Side-chain changes in a minibinder against a putative Se/S carrier protein-like domain

The target, a putative Se/S carrier protein-like domain-containing protein from Syntrophomonadaceae: MNNELITINEFYLFTFVSTSHALKAEKVLKNAGGEFIMIPTLREISSSCGLSIKIAPPFLKEYQELFKENKVALAGTYYVTKEQGKNLVRKLDA

The starting binder, 84 residues long: NSDRAKVYAIMAAIRAGDAELIYKLIKEFSGADDDEEKQRRYKRIARKIKKDPKLREEALDALEMLKDLDGETVANMLEYLVNQ

Computed backbone of the complex, before any changes:
């Protein structure tokens, strides 16, 4: 609707153990009416699955709970900011 | 699967550098025929992809991963890429 999520430079990123789980996550969030973007996993992140989900910061806890309830297997959760044209990425503790 | 065929069509339009076709295919796949704001955004996506060879390759790589996703998810990802 509004493109704010597409352009924000401070966000969380979920990575998944497999493509199957990334697709499951997409379905889970759509069914819940959640706002997200599926993106290629950032080059700064080492992951076997090349698909990730970008979300706005306020939704982190809600979407973590949705993934847990629906057995979506995350590989990691990352806090991302953009500084001087580069992504700064910090992995969150489980 | 018809969604996979639609993604392949978008990829072919991108390889051809055909901005009008890229726009029309994104609009159709995402169901935005009645949404003037989305149409404006998708025209911008198509023009940027036509103009920038590096962005064209990035979009093609991403679409290869997204062949099983719906049109709104695909459109949003392409818009993300062009706004980097």
């Amino acid at each position: 609707m509004n493109n704010e999520l597409i352009t924000i430079n401070e966000f969380y990123l979920f990575t998944f153990v497999s493509t199957s789980h990334a697709l499951k996550a997409e379905k889970v969030l759509k069914n819940a009416g959640g706002e997200f973007i599926m993106i290629p996993t950032l080059r700064e992140i080492s992951s076997s699955c090349g698909l990730s989900i970008k979300i706005a910061p306020p939704f982190l806890k809600e979407y973590q709970e949705l993934f847990k309830e629906n057995k979506v297997a995350l590989a990691g959760t990352y806090y991302v900011t953009k500084e001087q044209g580069k992504n700064l990425v910090r992995k969150l503790d489980a | 699967n018809s969604d996979r065929a639609k993604v392949y069509a978008i990829m072919a339009a991108i390889r051809a550098g055909d901005a009008e076709l890229i726009y029309k295919l994104i609009k159709e796949f995402s169901g935005a025929d009645d949404d003037e704001e989305k149409q404006r955004r998708y025209k911008r996506i198509a023009r940027k992809i036509k103009k920038d060879p590096k962005l064209r390759e990035e979009a093609l790589d991403a679409l290869e991963m997204l062949k099983d996703l719906d049109g709104e998810t695909v459109a949003n990802m392409l818009e993300y890429l062009v706004n980097q």

The target site combines strand residues, including Ile37, Met38, Ile39, Pro40 and Leu51, with helical residues such as Ile6, Leu23, Glu26 and Lys30. The starting binder meets it mainly through the end of helix 4, the following loop and helix 5. All structures and binding outcomes here are computed predictions, not measurements.

The first candidate combines M65L and L69R, and binding to the target probably improves. In the binder's loop, Leu69 lies against target Leu23, Glu26 and Met38. Arg69 keeps the Leu23 contact and forms a salt bridge with Glu26, plausibly a better match for that acidic neighbor. In helix 4, Leu65 retains target Leu51 but gives up methionine's contacts with Pro40 and Gly50. Neither change can be credited alone, and both are carried forward.

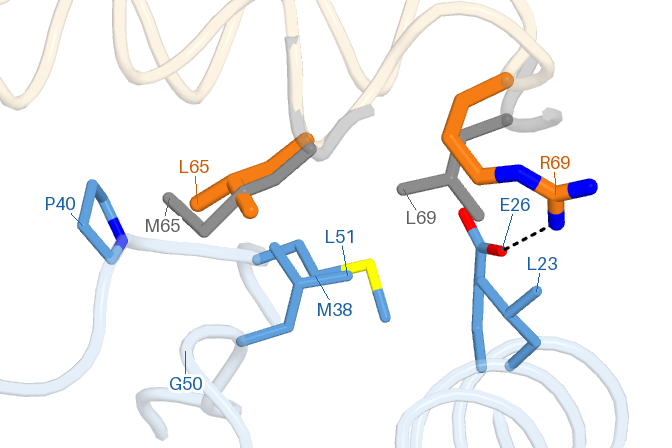
M65L and L69R near target Leu23, Glu26, Met38, Pro40, Gly50 and Leu51, with old side chains gray, new ones orange and target residues blue. Each close-up shows one of several predicted models, with close polar atoms joined by dashes; the text follows the consensus of the predictions, so the two can differ.

Together, R44D and L81N are predicted to be strongly detrimental. Position 44, in helix 3, has no lasting target contact with either charge. Leu81, in helix 5, rests on target Pro40, which the polar asparagine hardly reaches. Lost nonpolar packing is a likely cause, although the charge reversal may contribute.

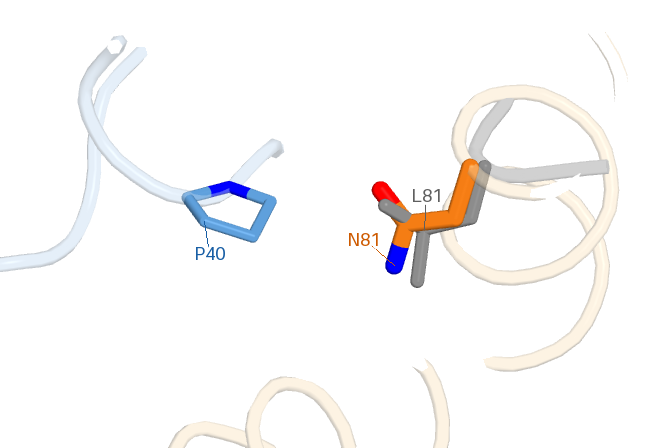
L81N beside target Pro40.

With K67L, the complex is expected to form more readily. Neither lysine nor leucine at this loop position makes a sustained contact with the target, so the contacts do not explain the gain. The change joins M65L and L69R in the best design so far.

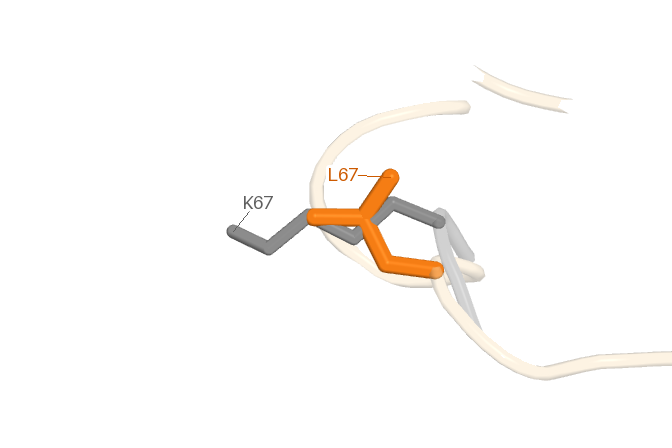
K67L, with no target residue close enough to draw.

Applied to that design, M77A with Y80W is roughly neutral for predicted binding. In helix 5, Trp80 keeps tyrosine's contacts with target Ile37 and Ile39 and extends to Pro40 and Leu42. Ala77 loses methionine's contact with Pro40, as does binder Leu81. The larger ring may compensate for packing lost nearby. The pair is not kept.

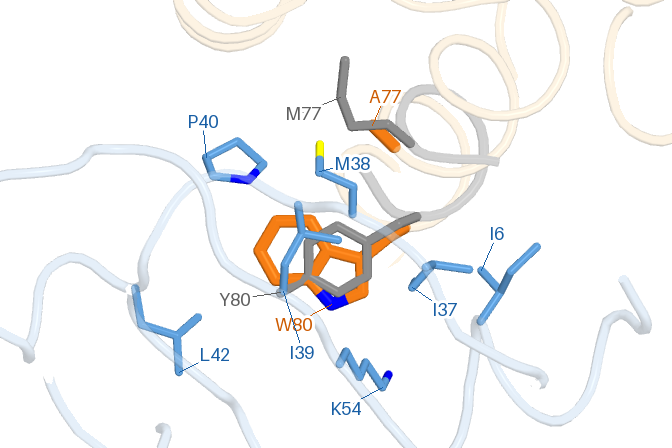
M77A and Y80W near target Ile37, Met38, Ile39, Pro40 and Leu42.

For L21K, the computed consequence is no appreciable difference in binding. This helix 2 position stays off the interface with either side chain, which may explain why it tolerates a charge. Leu21 is retained.

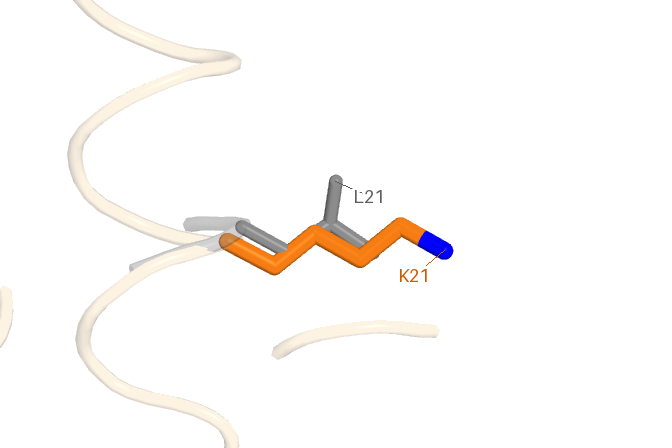
L21K, with no target residue within drawing range.

If the binder acquires N83T, the modelled complex becomes less stable. Asn83, late in helix 5, sits against target Thr7, whereas threonine only grazes Ile6. The shorter, branched side chain seems unable to reproduce that fit.

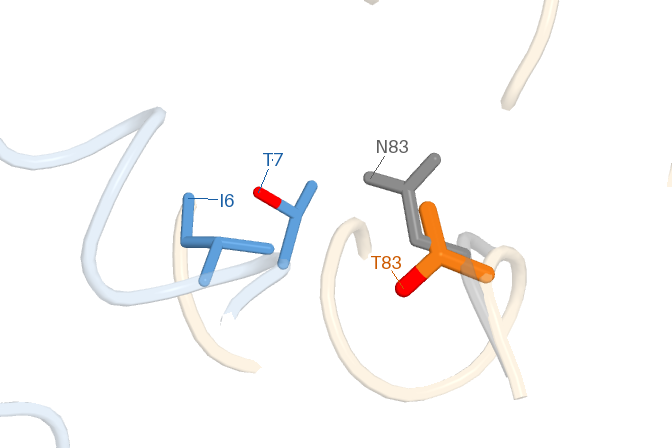
N83T beside target Ile6 and Thr7.

For the candidate with A46G and E57K, binding probably deteriorates sharply. Ala46 in helix 3 and Glu57 in helix 4 have no regular target contacts, yet the variant cannot be placed on the target with confidence. Glycine can destabilize a helix and a charge reversal can disturb internal pairing, so the damage may lie within the binder.

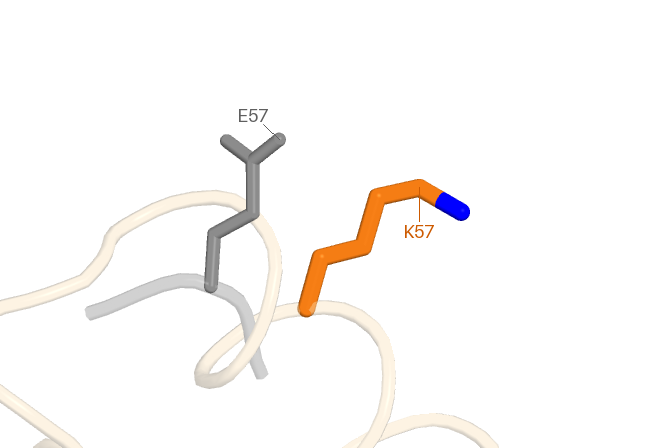
E57K, overlaid on the earlier design's pose, with no target residue near enough to show.

The predicted verdict on T73K is strongly unfavorable. Thr73, in helix 5, hydrogen-bonds to target Glu26 and Lys30 while touching Met38. With lysine, no reliable binding arrangement emerges. A long cation probably fits poorly where a compact hydroxyl serves both charged partners, and it may repel Lys30.

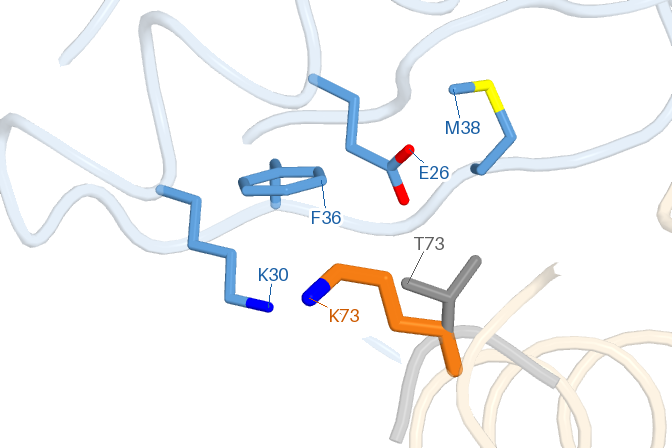
T73K among target Glu26, Lys30, Phe36 and Met38.

Upon Y80K, the complex is predicted to form far less readily. Tyr80 covers target Ile37 and Ile39, and the lysine variant's position on the target is uncertain. Since tryptophan is tolerated here alongside M77A, this hydrophobic strand surface appears to prefer a broad ring to a flexible, charged chain.

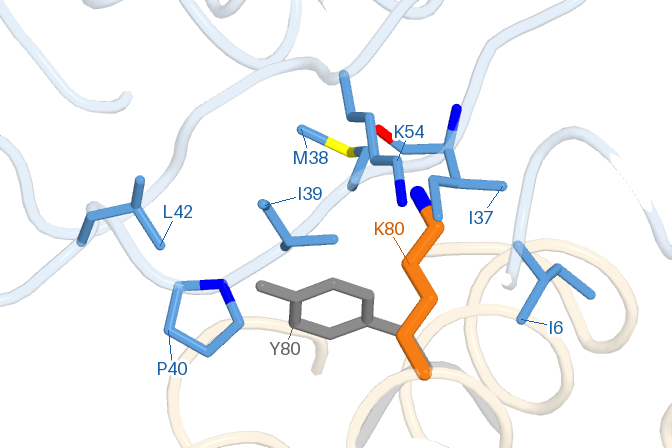
Y80K, overlaid on the earlier pose, near target Ile37, Ile39, Pro40 and Lys54.

Introduced into the best design so far, L65K disfavors binding in the model. Lysine still reaches target Leu51 and adds Gly50, but binder Thr73 loses its contact with Met38. Placing a charge against a nonpolar patch plausibly costs more than the extra contact returns.

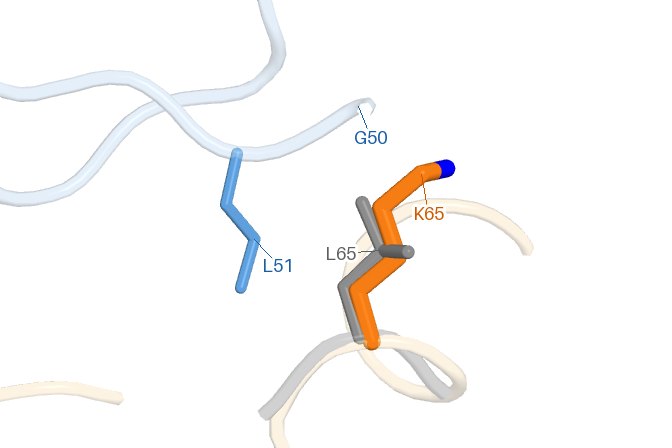
L65K beside target Gly50 and Leu51.

L81W brings a large loss in predicted binding. Leucine's packing against target Pro40 gives way to a complex with no dependable geometry. Tryptophan is also hydrophobic, so its bulk is the likely problem. Taken with the asparagine candidate, this suggests that both size and polarity matter here.

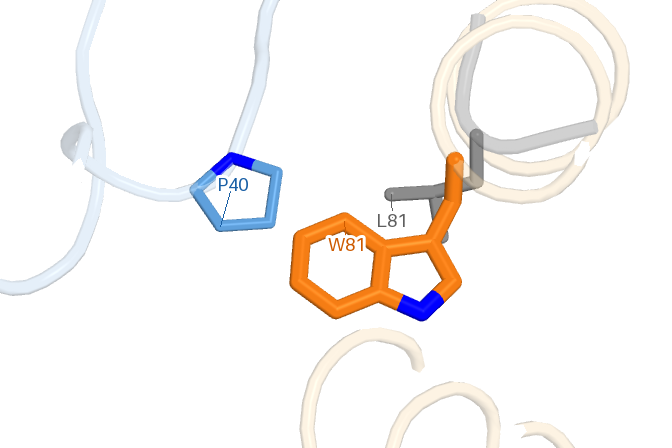
L81W next to target Pro40.

With E72F, the complex is expected to be much less stable. Glu72, in helix 5, only brushes target Met1, and the phenylalanine variant yields no trustworthy placement. So faint a contact does not account for a loss this large.

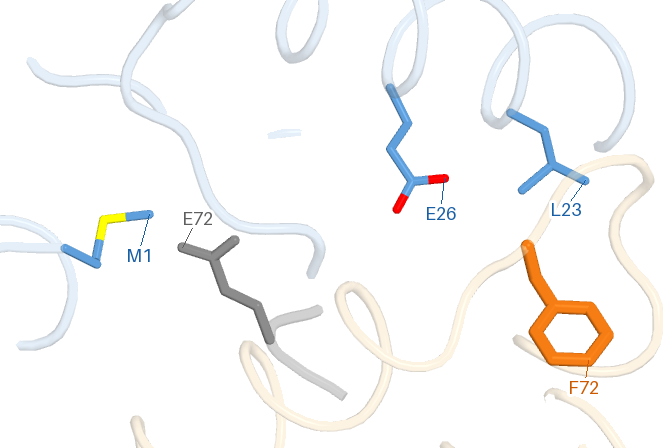
E72F, overlaid on the earlier pose, near target Met1, Leu23 and Glu26.

When Y80E and L81F are combined, binding probably becomes far weaker. The original side chains cover target Ile37, Ile39 and Pro40, and the variant has no convincing bound arrangement. Either change could be responsible, since a charge at 80 and a large ring at 81 each echo an unfavorable single change.

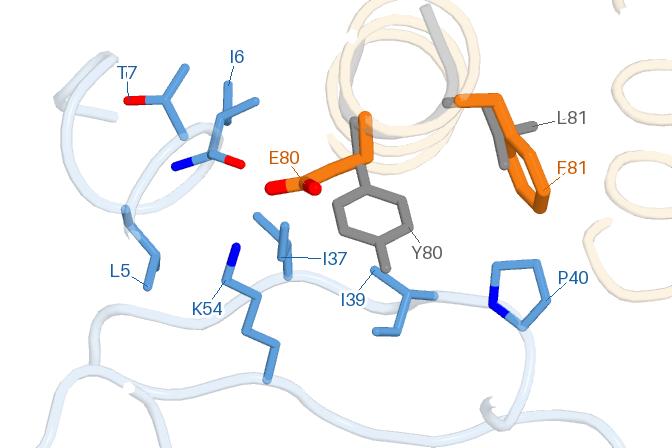
Y80E and L81F, overlaid on the earlier pose, near target Ile6, Ile37, Ile39 and Pro40.

The pairing of R69I and N83L is predicted to be detrimental. Ile69 lies against target Glu26 and Met38 but cannot form arginine's salt bridge. Leu83 trades asparagine's packing on Thr7 for glancing contacts with Asn3, Ile6 and Thr7. Binder Glu72 gains a salt bridge with target Lys30, while Thr73 loses its hydrogen bond there and Asn76 and Tyr80 leave Ile37. The contribution of each change is unresolved.

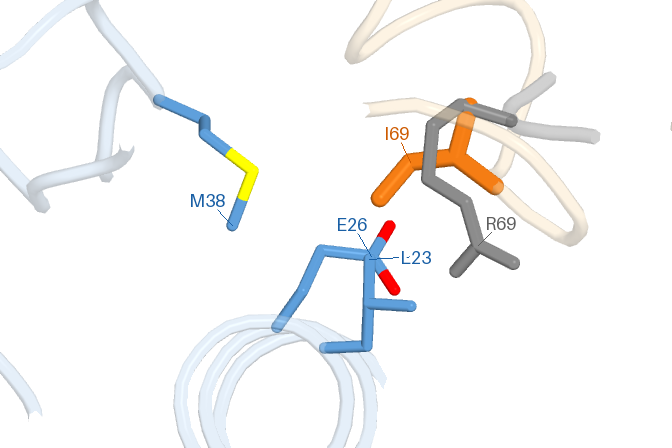
R69I near target Leu23, Glu26 and Met38.

With L66M and Q84F, the modelled complex forms much less readily. Loop residue 66 shifts from target Leu51 to Met38. At the binder's C-terminus, Gln84 hydrogen-bonds to target Lys82, while Phe84 does so through its backbone and adds packing against Phe11, Lys82 and Asn87. However, binder Thr73 leaves Met38, and Asn76 and Tyr80 leave Ile37. The gains at the edge may not make up for these central losses.

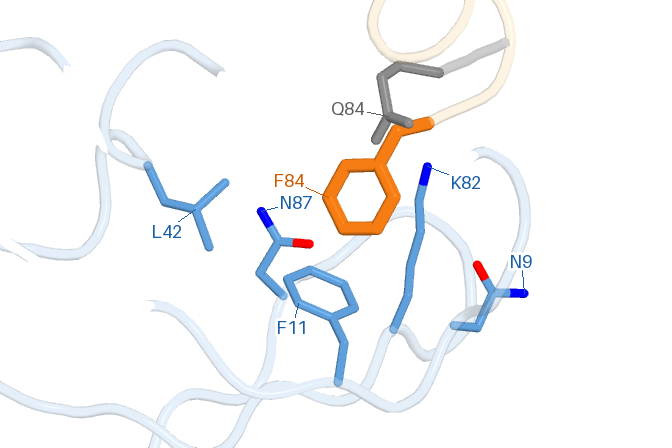
Q84F near target Phe11, Leu42, Lys82 and Asn87.

Applied together, L65Y and E79D strongly disfavor predicted binding. Tyr65 touches target Gly50 as well as Leu51, and the shorter Asp79 in helix 5 keeps glutamate's contact with Ile6. The contacts offer no clear explanation. Tyrosine may be too bulky, or aspartate may weaken the helix.

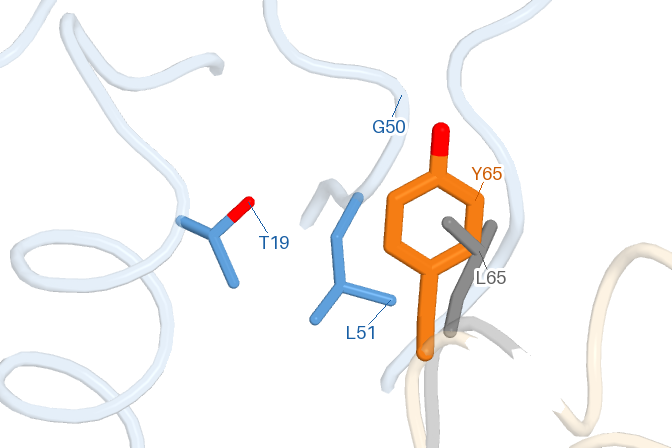
L65Y near target Thr19, Gly50 and Leu51.

The best design overall carries M65L, L69R and K67L, and is predicted to bind far better than the start, with a confidently modelled interface: NSDRAKVYAIMAAIRAGDAELIYKLIKEFSGADDDEEKQRRYKRIARKIKKDPKLREEALDALELLLDRDGETVANMLEYLVNQ

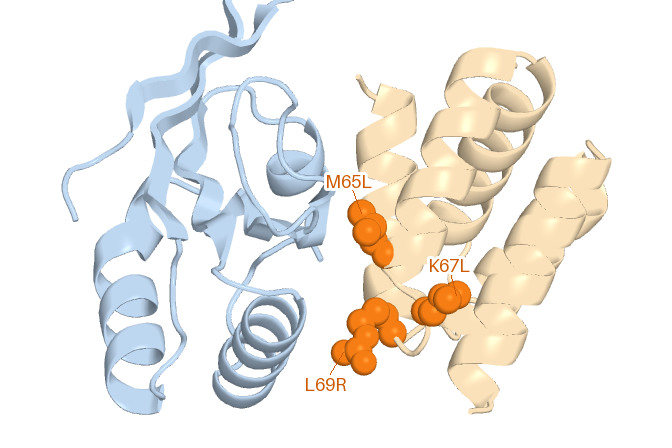
The final complex, with the target pale blue, the binder pale orange and the side chains that differ from the start as orange spheres.

The predictions favor a binder that covers the target's hydrophobic strands with well-sized nonpolar side chains. That means an aromatic ring at 80 over target Ile37 and Ile39, leucine at 81 alongside Met77 on Pro40, and leucines at 65 and 66 against Leu51. At target Glu26 and Lys30 they favor complementary polar groups: the small hydroxyl of binder Thr73 between the two, Arg69 paired with Glu26, and Asp70 paired with Lys30. Support for Arg69 comes only from paired changes, and Asp70 is untested. Binder Asn83 is best kept against target Thr7, and leucine is preferred to lysine at 67 despite making no steady contact.

The predictions argue against lysine at 65, 73 or 80, a bulky ring at 72 or 81, and threonine at 83. They also caution against assuming that extra contacts help or that positions away from the interface are free to change.